Side-chain replacements in a nanobody against a desulfoferrodoxin domain

The target is a desulfoferrodoxin ferrous iron-binding domain-containing protein: MQMEKTWICTEDILCGVNEPKDKASPTELEKKHIPVIEAPDRVKKDEPFEVRIEVGKLLAHPNEPGHFIEWIELYCGDTFLGHANFSGGASFPKASFTVKLSHAHGPLKVWDKCNLHGLWETTKEIKVE

The starting binder is a nanobody, numbered sequentially along its chain: EVQLAESGGGLVEPGGSLRLSCAASGRGVGNFLLGWGRQAPGKQRELVATIFPFGGEIYVDSVKGRFTISRDNAKNTVYLQMNSLKPEDTAVYYCNAARPSGGPWRLYSWGQGTQVTVSS

In silico complex, binder last:
Amino acid sequence: MQMEKTWICTEDILCGVNEPKDKASPTELEKKHIPVIEAPDRVKKDEPFEVRIEVGKLLAHPNEPGHFIEWIELYCGDTFLGHANFSGGASFPKASFTVKLSHAHGPLKVWDKCNLHGLWETTKEIKVE
Amino acid sequence: EVQLAESGGGLVEPGGSLRLSCAASGRGVGNFLLGWGRQAPGKQRELVATIFPFGGEIYVDSVKGRFTISRDNAKNTVYLQMNSLKPEDTAVYYCNAARPSGGPWRLYSWGQGTQVTVSS
């Protein structure tokens, strides 16, 4: 099946998945929303390792009931690895997951959702040896 | 392969409610993003709502506050509760699935659709 975008988005930041338009020079909005992934570049097969994720590391994101990061999700390729929900004003969008991989089926990928500014992503290549 | 079968469409008056169901099956379906799109006659297909495996939800602005997506992972079923229906909601509604690696934009598969008609 040849796949294509199926979304009809108005010019709304809530549509689509966002990432920096220029990675070398991200805007303030982009800096507040980019999920930063800290993990080894290479890991041993079936050995646990840590993935740390923080939204707002580049520039602090608001954390109020009306404006906050709702959740993050971590994947490797198509494999779900972890999810964290956050309470606006109470919990900050930073989480750590201990995972292990038998194979690298794709990069690490993180999504985060801001209640006002939509869905954001970052990927990080990882090798399993 | 992921297979999707929609049900629950029908004719309803403006202001009414309808609940769509979609049975999903296939290897690894619990890791898929599941959702609903719709296509009115002569219009392009639009995404309506997506639910991530463990609870993240996305809605198009035109249905926020009126439609609710949910999933029952034990039954591999996704639902769309449609309240306060308007004539402009008339469309064929398609259940869809996407791989996490492709995201909500890049559909892996979709069903054959179920007709929803909102009319007096």
């Amino acid at each position: 099946m040849q796949m294509e975008k199926t979304w009809i988005c108005t010019e709304d930041i809530l549509c689509g998945v966002n990432e920096p338009k220029d990675k070398a020079s991200p805007t303030e909005l982009e800096k507040k929303h980019i999920p930063v992934i800290e993990a080894p570049d290479r890991v041993k097969k079936d050995e646990p390792f840590e993935v740390r994720i923080e939204v707002g590391k580049l520039l602090a994101h608001p954390n109020e009931p009306g404006h906050f990061i709702e959740w993050i999700e971590l994947y490797c390729g198509d494999t779900f690895l972890g999810h964290a929900n956050f309470s606006g004003g109470a919990s900050f969008p930073k989480a750590s997951f201990t995972v292990k991989l038998s194979h690298a089926h794709g990069p690490l990928k993180v999504w985060d959702k801001c209640n006002l500014h939509g869905l954001w992503e970052t990927t990080k290549e990882i090798k399993v040896e | 392969e992921v297979q999707l079968a929609e049900s629950g469409g029908g004719l309803v008056e403006p202001g009414g409610s309808l609940r769509l169901s979609c049975a999903a099956s296939g290897r690894g379906v619990g890791n898929f993003l599941l959702g609903w799109g719709r296509q009115a006659p002569g219009k392009q297909r639009e995404l309506v709502a997506t639910i991530f495996p463990f609870g993240g939800e996305i809605y198009v602005d035109s249905v926020k506050g009126r439609f609710t997506i949910s999933r029952d992972n034990a039954k591999n079923t996704v639902y769309l509760q449609m309240n306060s229906l308007k004539p402009e909601d008339t469309a064929v509604y398609y259940c869809n699935a996407a791989r996490p690696s492709g995201g909500p934009w890049r559909l892996y598969s979709w069903g054959q659709g179920t007709q929803v008609t909102v009319s007096s």

Every structure and outcome here is a model's prediction, not an experimental result.

Problem. Binder Ile58, in CDR2, grazes target Leu119. What does p.Ile58Asp do to predicted affinity?

Solution. Lowers it. The candidate cannot be placed reliably, and so faint an original contact does not explain why.

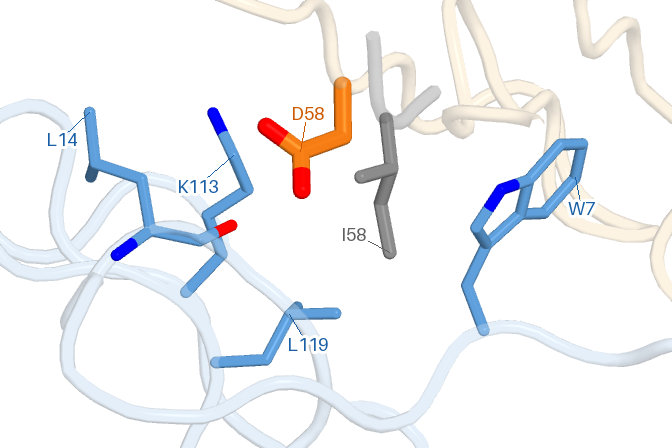
p.Ile58Asp near target Lys113 and Leu119, with the old side chain gray, the new orange and target residues blue. Throughout, dashed lines are the polar contacts of just the one model drawn; the description keeps to bonds found in a majority of the models.

Problem. Binder Leu33, in CDR1, rests against target Trp111. Does p.Leu33Lys improve or worsen modelled binding?

Solution. Worsens it. No convincing pose emerges, probably because a charged lysine suits the aromatic surface less well than leucine.

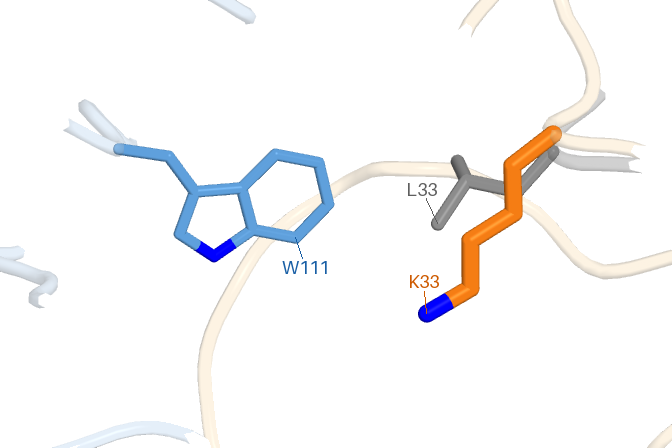
p.Leu33Lys, overlaid on the earlier pose, beside target Trp111.

Problem. Binder Tyr108, in CDR3, has no stable target contact. Would p.Tyr108Phe be a gain or a loss for predicted binding?

Solution. Neither, so the start remains the running best. Phenylalanine also makes no stable contact, although binder Arg45 gains a backbone hydrogen bond with target Ile8. The hydroxyl seems dispensable.

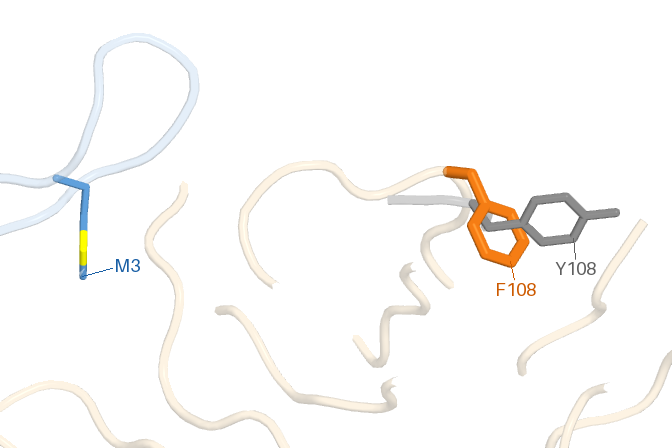
p.Tyr108Phe with target Met3.

Problem. Binder Phe54, in CDR2, lies against target Phe80 and His83, while Gly103, in CDR3, brushes target Trp111. What do p.Phe54Ile and p.Gly103Ile do to expected affinity?

Solution. Lower it, leaving the pose uncertain. Branched side chains may crowd either loop, but their effects cannot be separated.

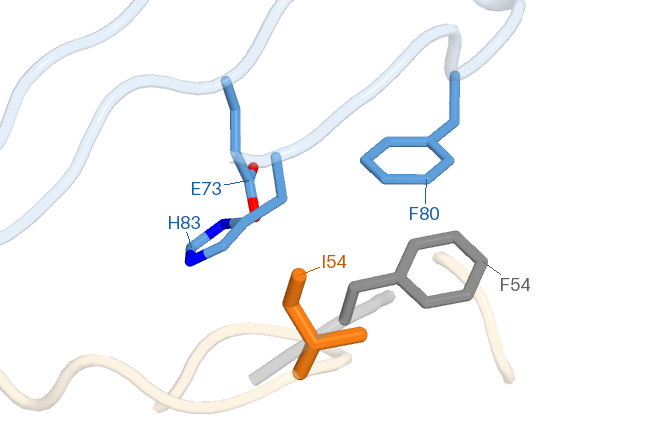
p.Phe54Ile with target Glu73, Phe80 and His83.

Problem. Consider binder Phe54 again, against target Phe80 and His83. Can you tell whether p.Phe54Gly alone improves or worsens predicted binding?

Solution. Improves it, and this becomes the running best. The backbones of binder Gly54 and Gly55 hydrogen-bond to target Glu73, and that of binder Glu57 to target Trp71. Binder Pro53 now meets target Phe80. Glycine's smallness and flexibility probably let the loop settle closer.

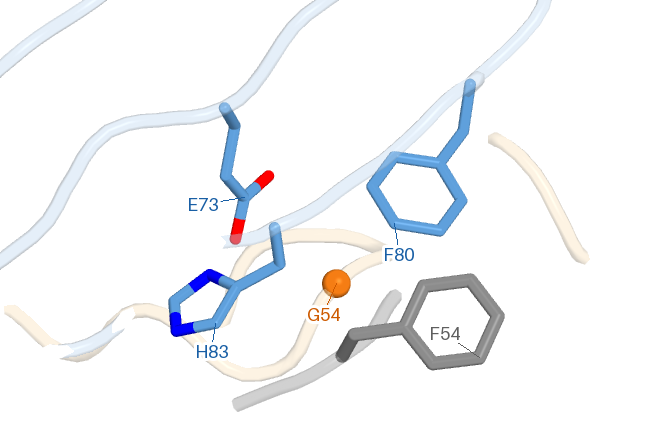
p.Phe54Gly with target Glu73, Phe80 and His83.

Problem. Binder Gly54 bonds to target Glu73, and Trp105, in CDR3, leans on target Ile8. Would p.Gly54Asn with p.Trp105Ile be a gain or a loss for modelled binding?

Solution. A large loss, with no dependable pose. A side chain at 54 may undo the close approach, though isoleucine could also contribute.

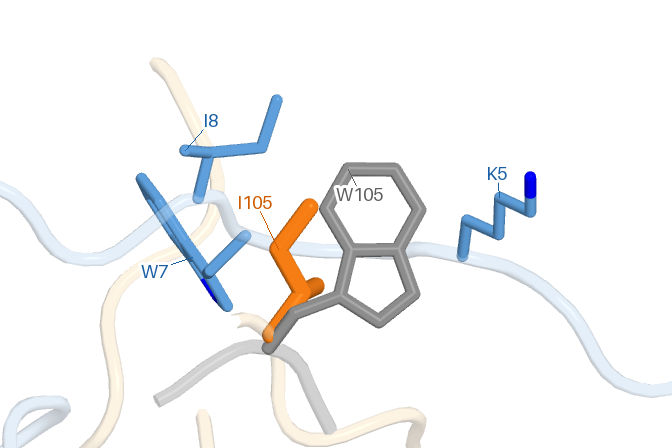
p.Trp105Ile, overlaid on the earlier pose, with target Trp7 and Ile8.

Problem. In the binder's CDR3, Leu107 touches target Lys5 and Ser109 skims target Met3. What do p.Leu107Asp and p.Ser109Lys do to predicted affinity?

Solution. Lower it sharply, and the binder's placement is unclear. Two new charges may be costly to shield from water beside the target's N-terminal stretch.

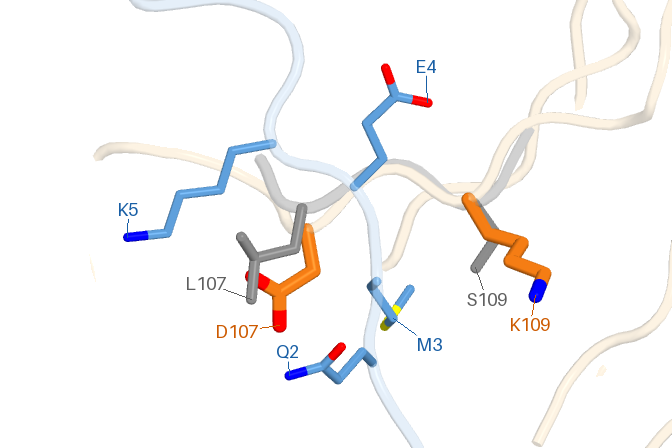
p.Leu107Asp and p.Ser109Lys, overlaid on the earlier pose, with target Met3 and Lys5.

Problem. Binder Phe52, in CDR2, nestles among target Trp71, Glu73, Trp111 and Leu119, and binder Leu107 touches target Lys5. Do p.Phe52Ile and p.Leu107Phe improve or worsen computed binding?

Solution. Worsen it greatly, with no trustworthy pose. Isoleucine probably cannot fill this aromatic patch as a flat ring does, but the added bulk at 107 may share the blame.

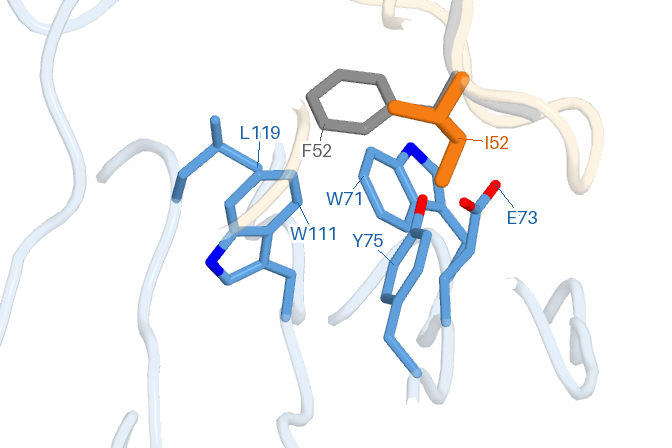
p.Phe52Ile, overlaid on the earlier pose, among target Trp71, Trp111 and Leu119.

Problem. Binder Ile58 now contacts target Leu14, Lys113 and Leu119, while binder Tyr108 grazes target Met3, Glu4 and Thr6. Would p.Ile58Tyr with p.Tyr108Asn be a gain or a loss for predicted binding?

Solution. A large loss, and the pose is unresolved. Tyrosine may be too bulky at 58, or CDR3 may need a ring at 108 for support.

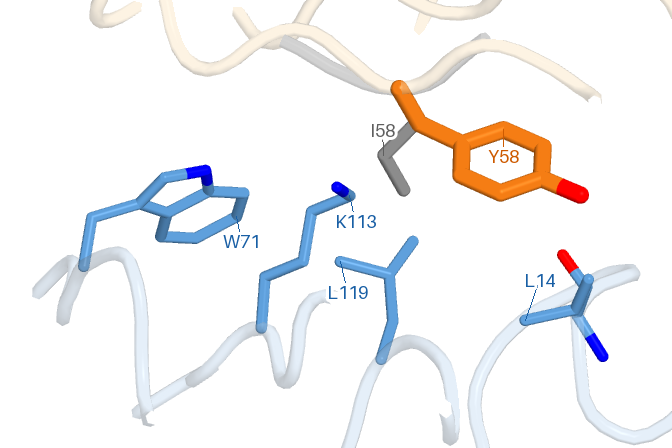
p.Ile58Tyr with target Leu14, Lys113 and Leu119.

Problem. Binder Trp105 and Leu107 rest on target Ile8 and Lys5, respectively. What do p.Trp105Leu and p.Leu107Gln do to modelled affinity?

Solution. Raise it, and both join the running best. Neither new residue holds a stable contact, but binder Asn31 gains a hydrogen bond to the backbone of target Phe80. The benefit may be indirect, and neither replacement can be credited alone.

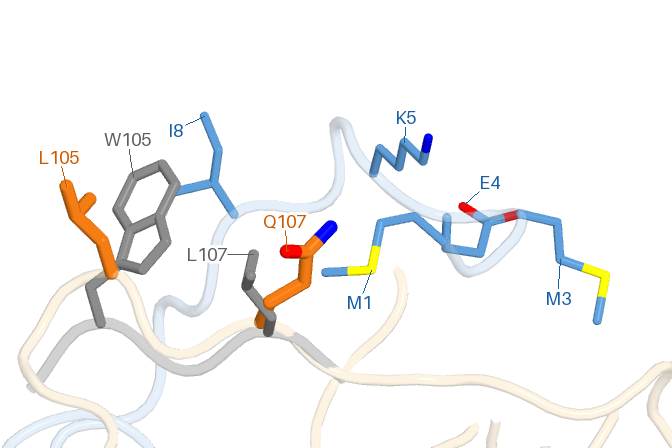
p.Trp105Leu and p.Leu107Gln with target Lys5 and Ile8.

Problem. Binder Val29, in CDR1, has no lasting target contact, and Gly102, in CDR3, brushes target Lys109. Do p.Val29Ile and p.Gly102Asp improve or worsen predicted binding?

Solution. Improve it, and both are carried forward. Neither steadily touches the target, yet the pose moves. In the binder's framework, Gln44 meets target Ile8, and Arg45 and Leu47 pair backbones with it. Contacts with target Leu14 and the bond to target Trp71 disappear. The contacts do not reveal why the binder shifts.

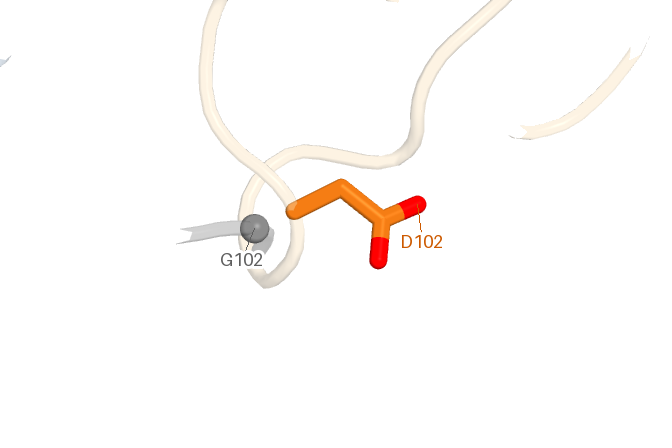
p.Gly102Asp, with no target residue close enough to draw.

Problem. Binder Ile58 lies against target Lys113. Binder Gln107 now touches target Lys5 and Trp7, pairing backbones with the former. Would p.Ile58Asp with p.Gln107Leu be a gain or a loss for expected binding?

Solution. Neither, so the running best stands. Binder Asp58 forms a salt bridge with target Lys113, and Leu107 keeps glutamine's contacts. Gains may be offset as binder Leu47 loses its bond to target Ile8. The aspartate that hurt earlier appears tolerable in this setting.

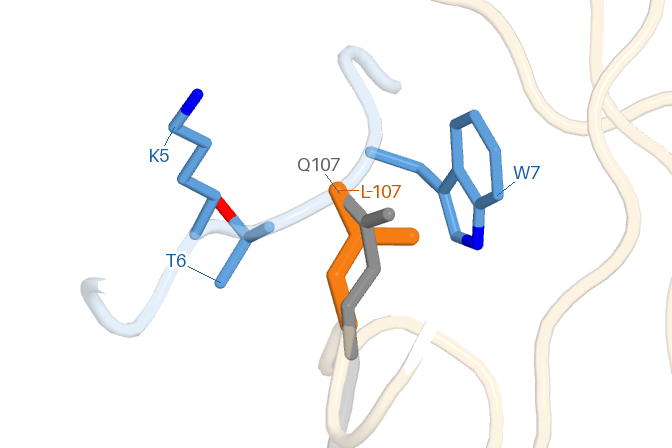
p.Gln107Leu with target Lys5, Thr6 and Trp7.

Problem. In CDR3, binder Pro100 sits against target Tyr75 and Asp78, its backbone bonding to target Lys109. Binder Arg106 forms a salt bridge with target Glu4. What do p.Pro100Ala and p.Arg106Leu do to predicted affinity?

Solution. Lower it. Alanine keeps the backbone bond and touches target Tyr75 and Trp111, but leucine finds no steady partner. Losing the salt bridge, proline's rigidity or both is the likely cost.

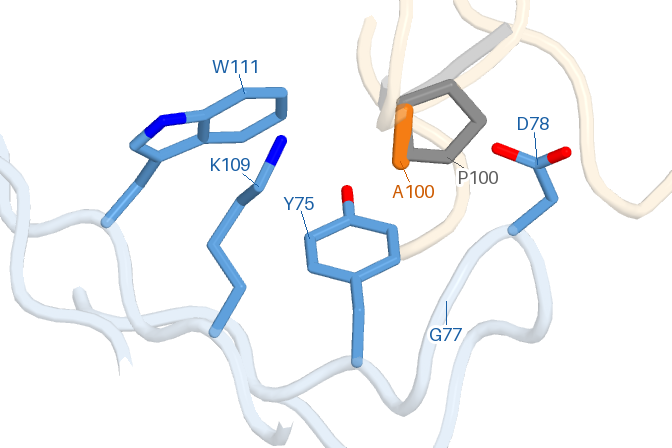
p.Pro100Ala with target Tyr75, Asp78, Lys109 and Trp111.

Problem. In CDR2, binder Pro53 rests on target Tyr75 and Phe80, while binder Tyr59 has no stable contact. Do p.Pro53Ser and p.Tyr59Gln improve or worsen modelled binding?

Solution. Worsen it greatly. Serine only grazes target Glu70, glutamine remains unengaged, and the binder shifts, losing its framework contacts with target Ile8. Proline's nonpolar ring plausibly suits the aromatic pair, though it is not tested alone.

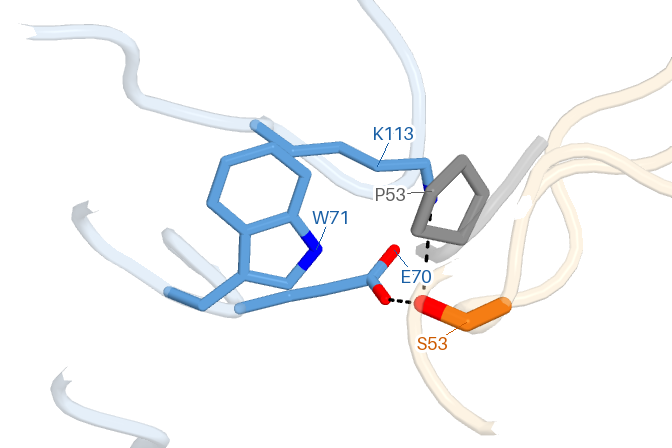
p.Pro53Ser, with the old binder overlaid on the new pose, near target Glu70 and Trp71.

Problem. Binder Tyr59 still lacks a steady partner, and binder Arg106 pairs with target Glu4. Would p.Tyr59Arg with p.Arg106Lys be a gain or a loss for predicted binding?

Solution. Neither, and they are not kept. Binder Arg59 makes no stable contact, and Lys106 merely brushes target Lys5 and Thr6. The salt bridge therefore seems inessential.

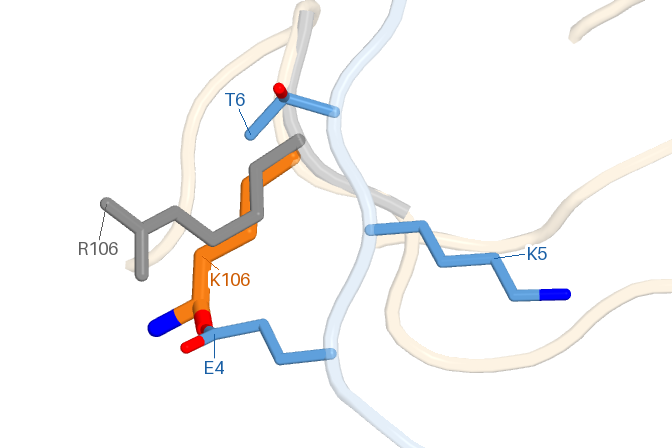
p.Arg106Lys with target Glu4, Lys5 and Thr6.

Problem. Binder Gly55, in CDR2, bonds through its backbone to target Glu73. What does p.Gly55Val do to computed affinity?

Solution. Lowers it sharply. That bond survives, but binder Arg45 and Leu47 lose theirs to target Ile8. Valine may restrict a turn that glycine makes easily, disturbing distant contacts.

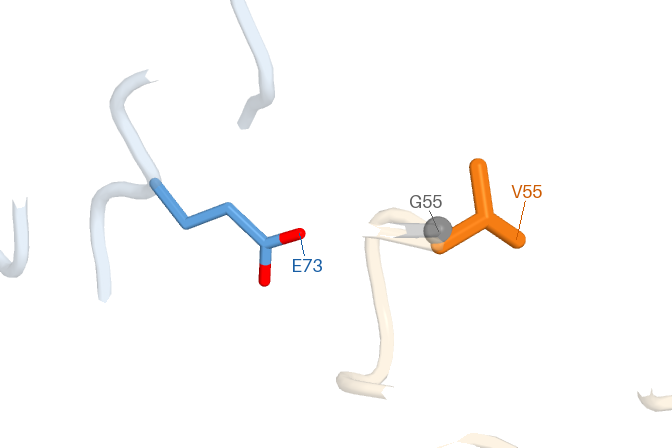
p.Gly55Val beside target Glu73.

Problem. Binder Pro100 touches target Tyr75 and Asp78 and bonds to target Lys109. Does p.Pro100Leu improve or worsen predicted binding?

Solution. Worsens it. Leucine keeps those contacts, reaches target Thr79 and Phe80, and adds a backbone bond to target Asp78. However, the pose moves and the framework releases target Ile8. Proline's hold on the loop's shape probably outweighs extra local packing.

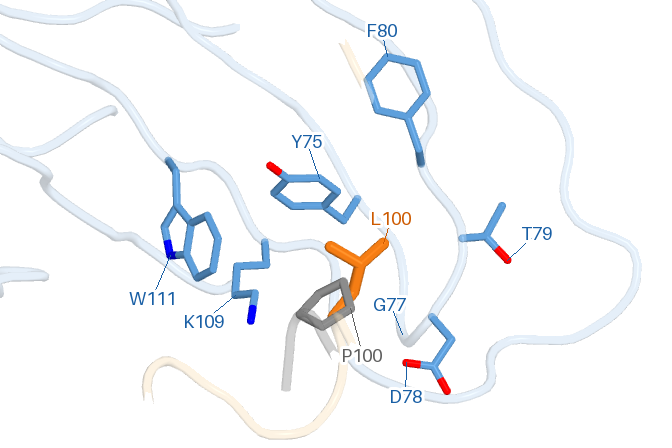
p.Pro100Leu with target Tyr75, Asp78, Thr79 and Phe80.

Problem. Binder Pro53 lies on target Tyr75 and Phe80. Binder Leu105 now pairs backbones with target Trp7 and touches target Gly16. Would p.Pro53Glu with p.Leu105Asp be a gain or a loss for modelled binding?

Solution. A large loss, without a reliable pose. Both place carboxylates against largely nonpolar surfaces, and either could be responsible.

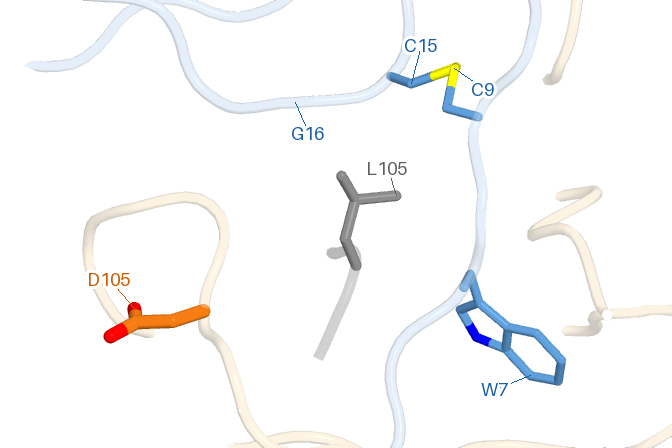
p.Leu105Asp, overlaid on the earlier pose, with target Trp7 and Gly16.

The overall best carries p.Val29Ile, p.Phe54Gly, p.Gly102Asp, p.Trp105Leu and p.Leu107Gln. It has a confidently modelled interface and is predicted to bind far better than the start.

Its sequence is: EVQLAESGGGLVEPGGSLRLSCAASGRGIGNFLLGWGRQAPGKQRELVATIFPGGGEIYVDSVKGRFTISRDNAKNTVYLQMNSLKPEDTAVYYCNAARPSDGPLRQYSWGQGTQVTVSS

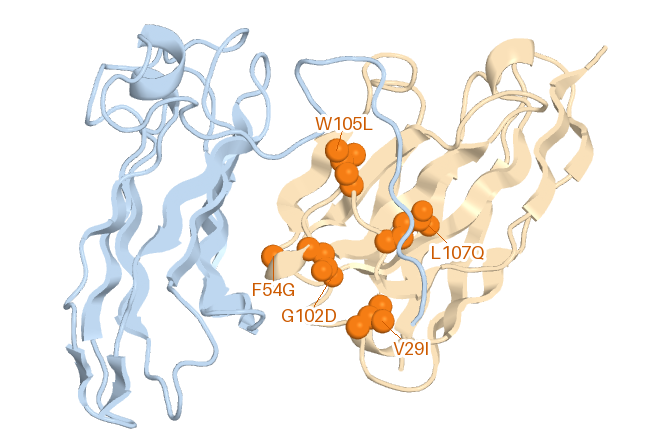
The final complex, target pale blue and binder pale orange, with side chains that differ from the start as orange spheres.

What, then, does this target want? In the binder, the predictions favor an aromatic Phe52 against target Trp71, Trp111 and Leu119, a nonpolar Leu33 on target Trp111, and prolines at 53 and 100 against target Tyr75. They also favor glycines at 54 and 55, whose backbones bond to target Glu73.

Backbone pairing matters elsewhere too: binder Arg45 and Leu47 with target Ile8, binder Leu105 with target Trp7, and binder Gln107 with target Lys5. The predictions argue against charges on the nonpolar contacts, side chains on the two glycines, and extra local packing that pulls the framework away from target Ile8.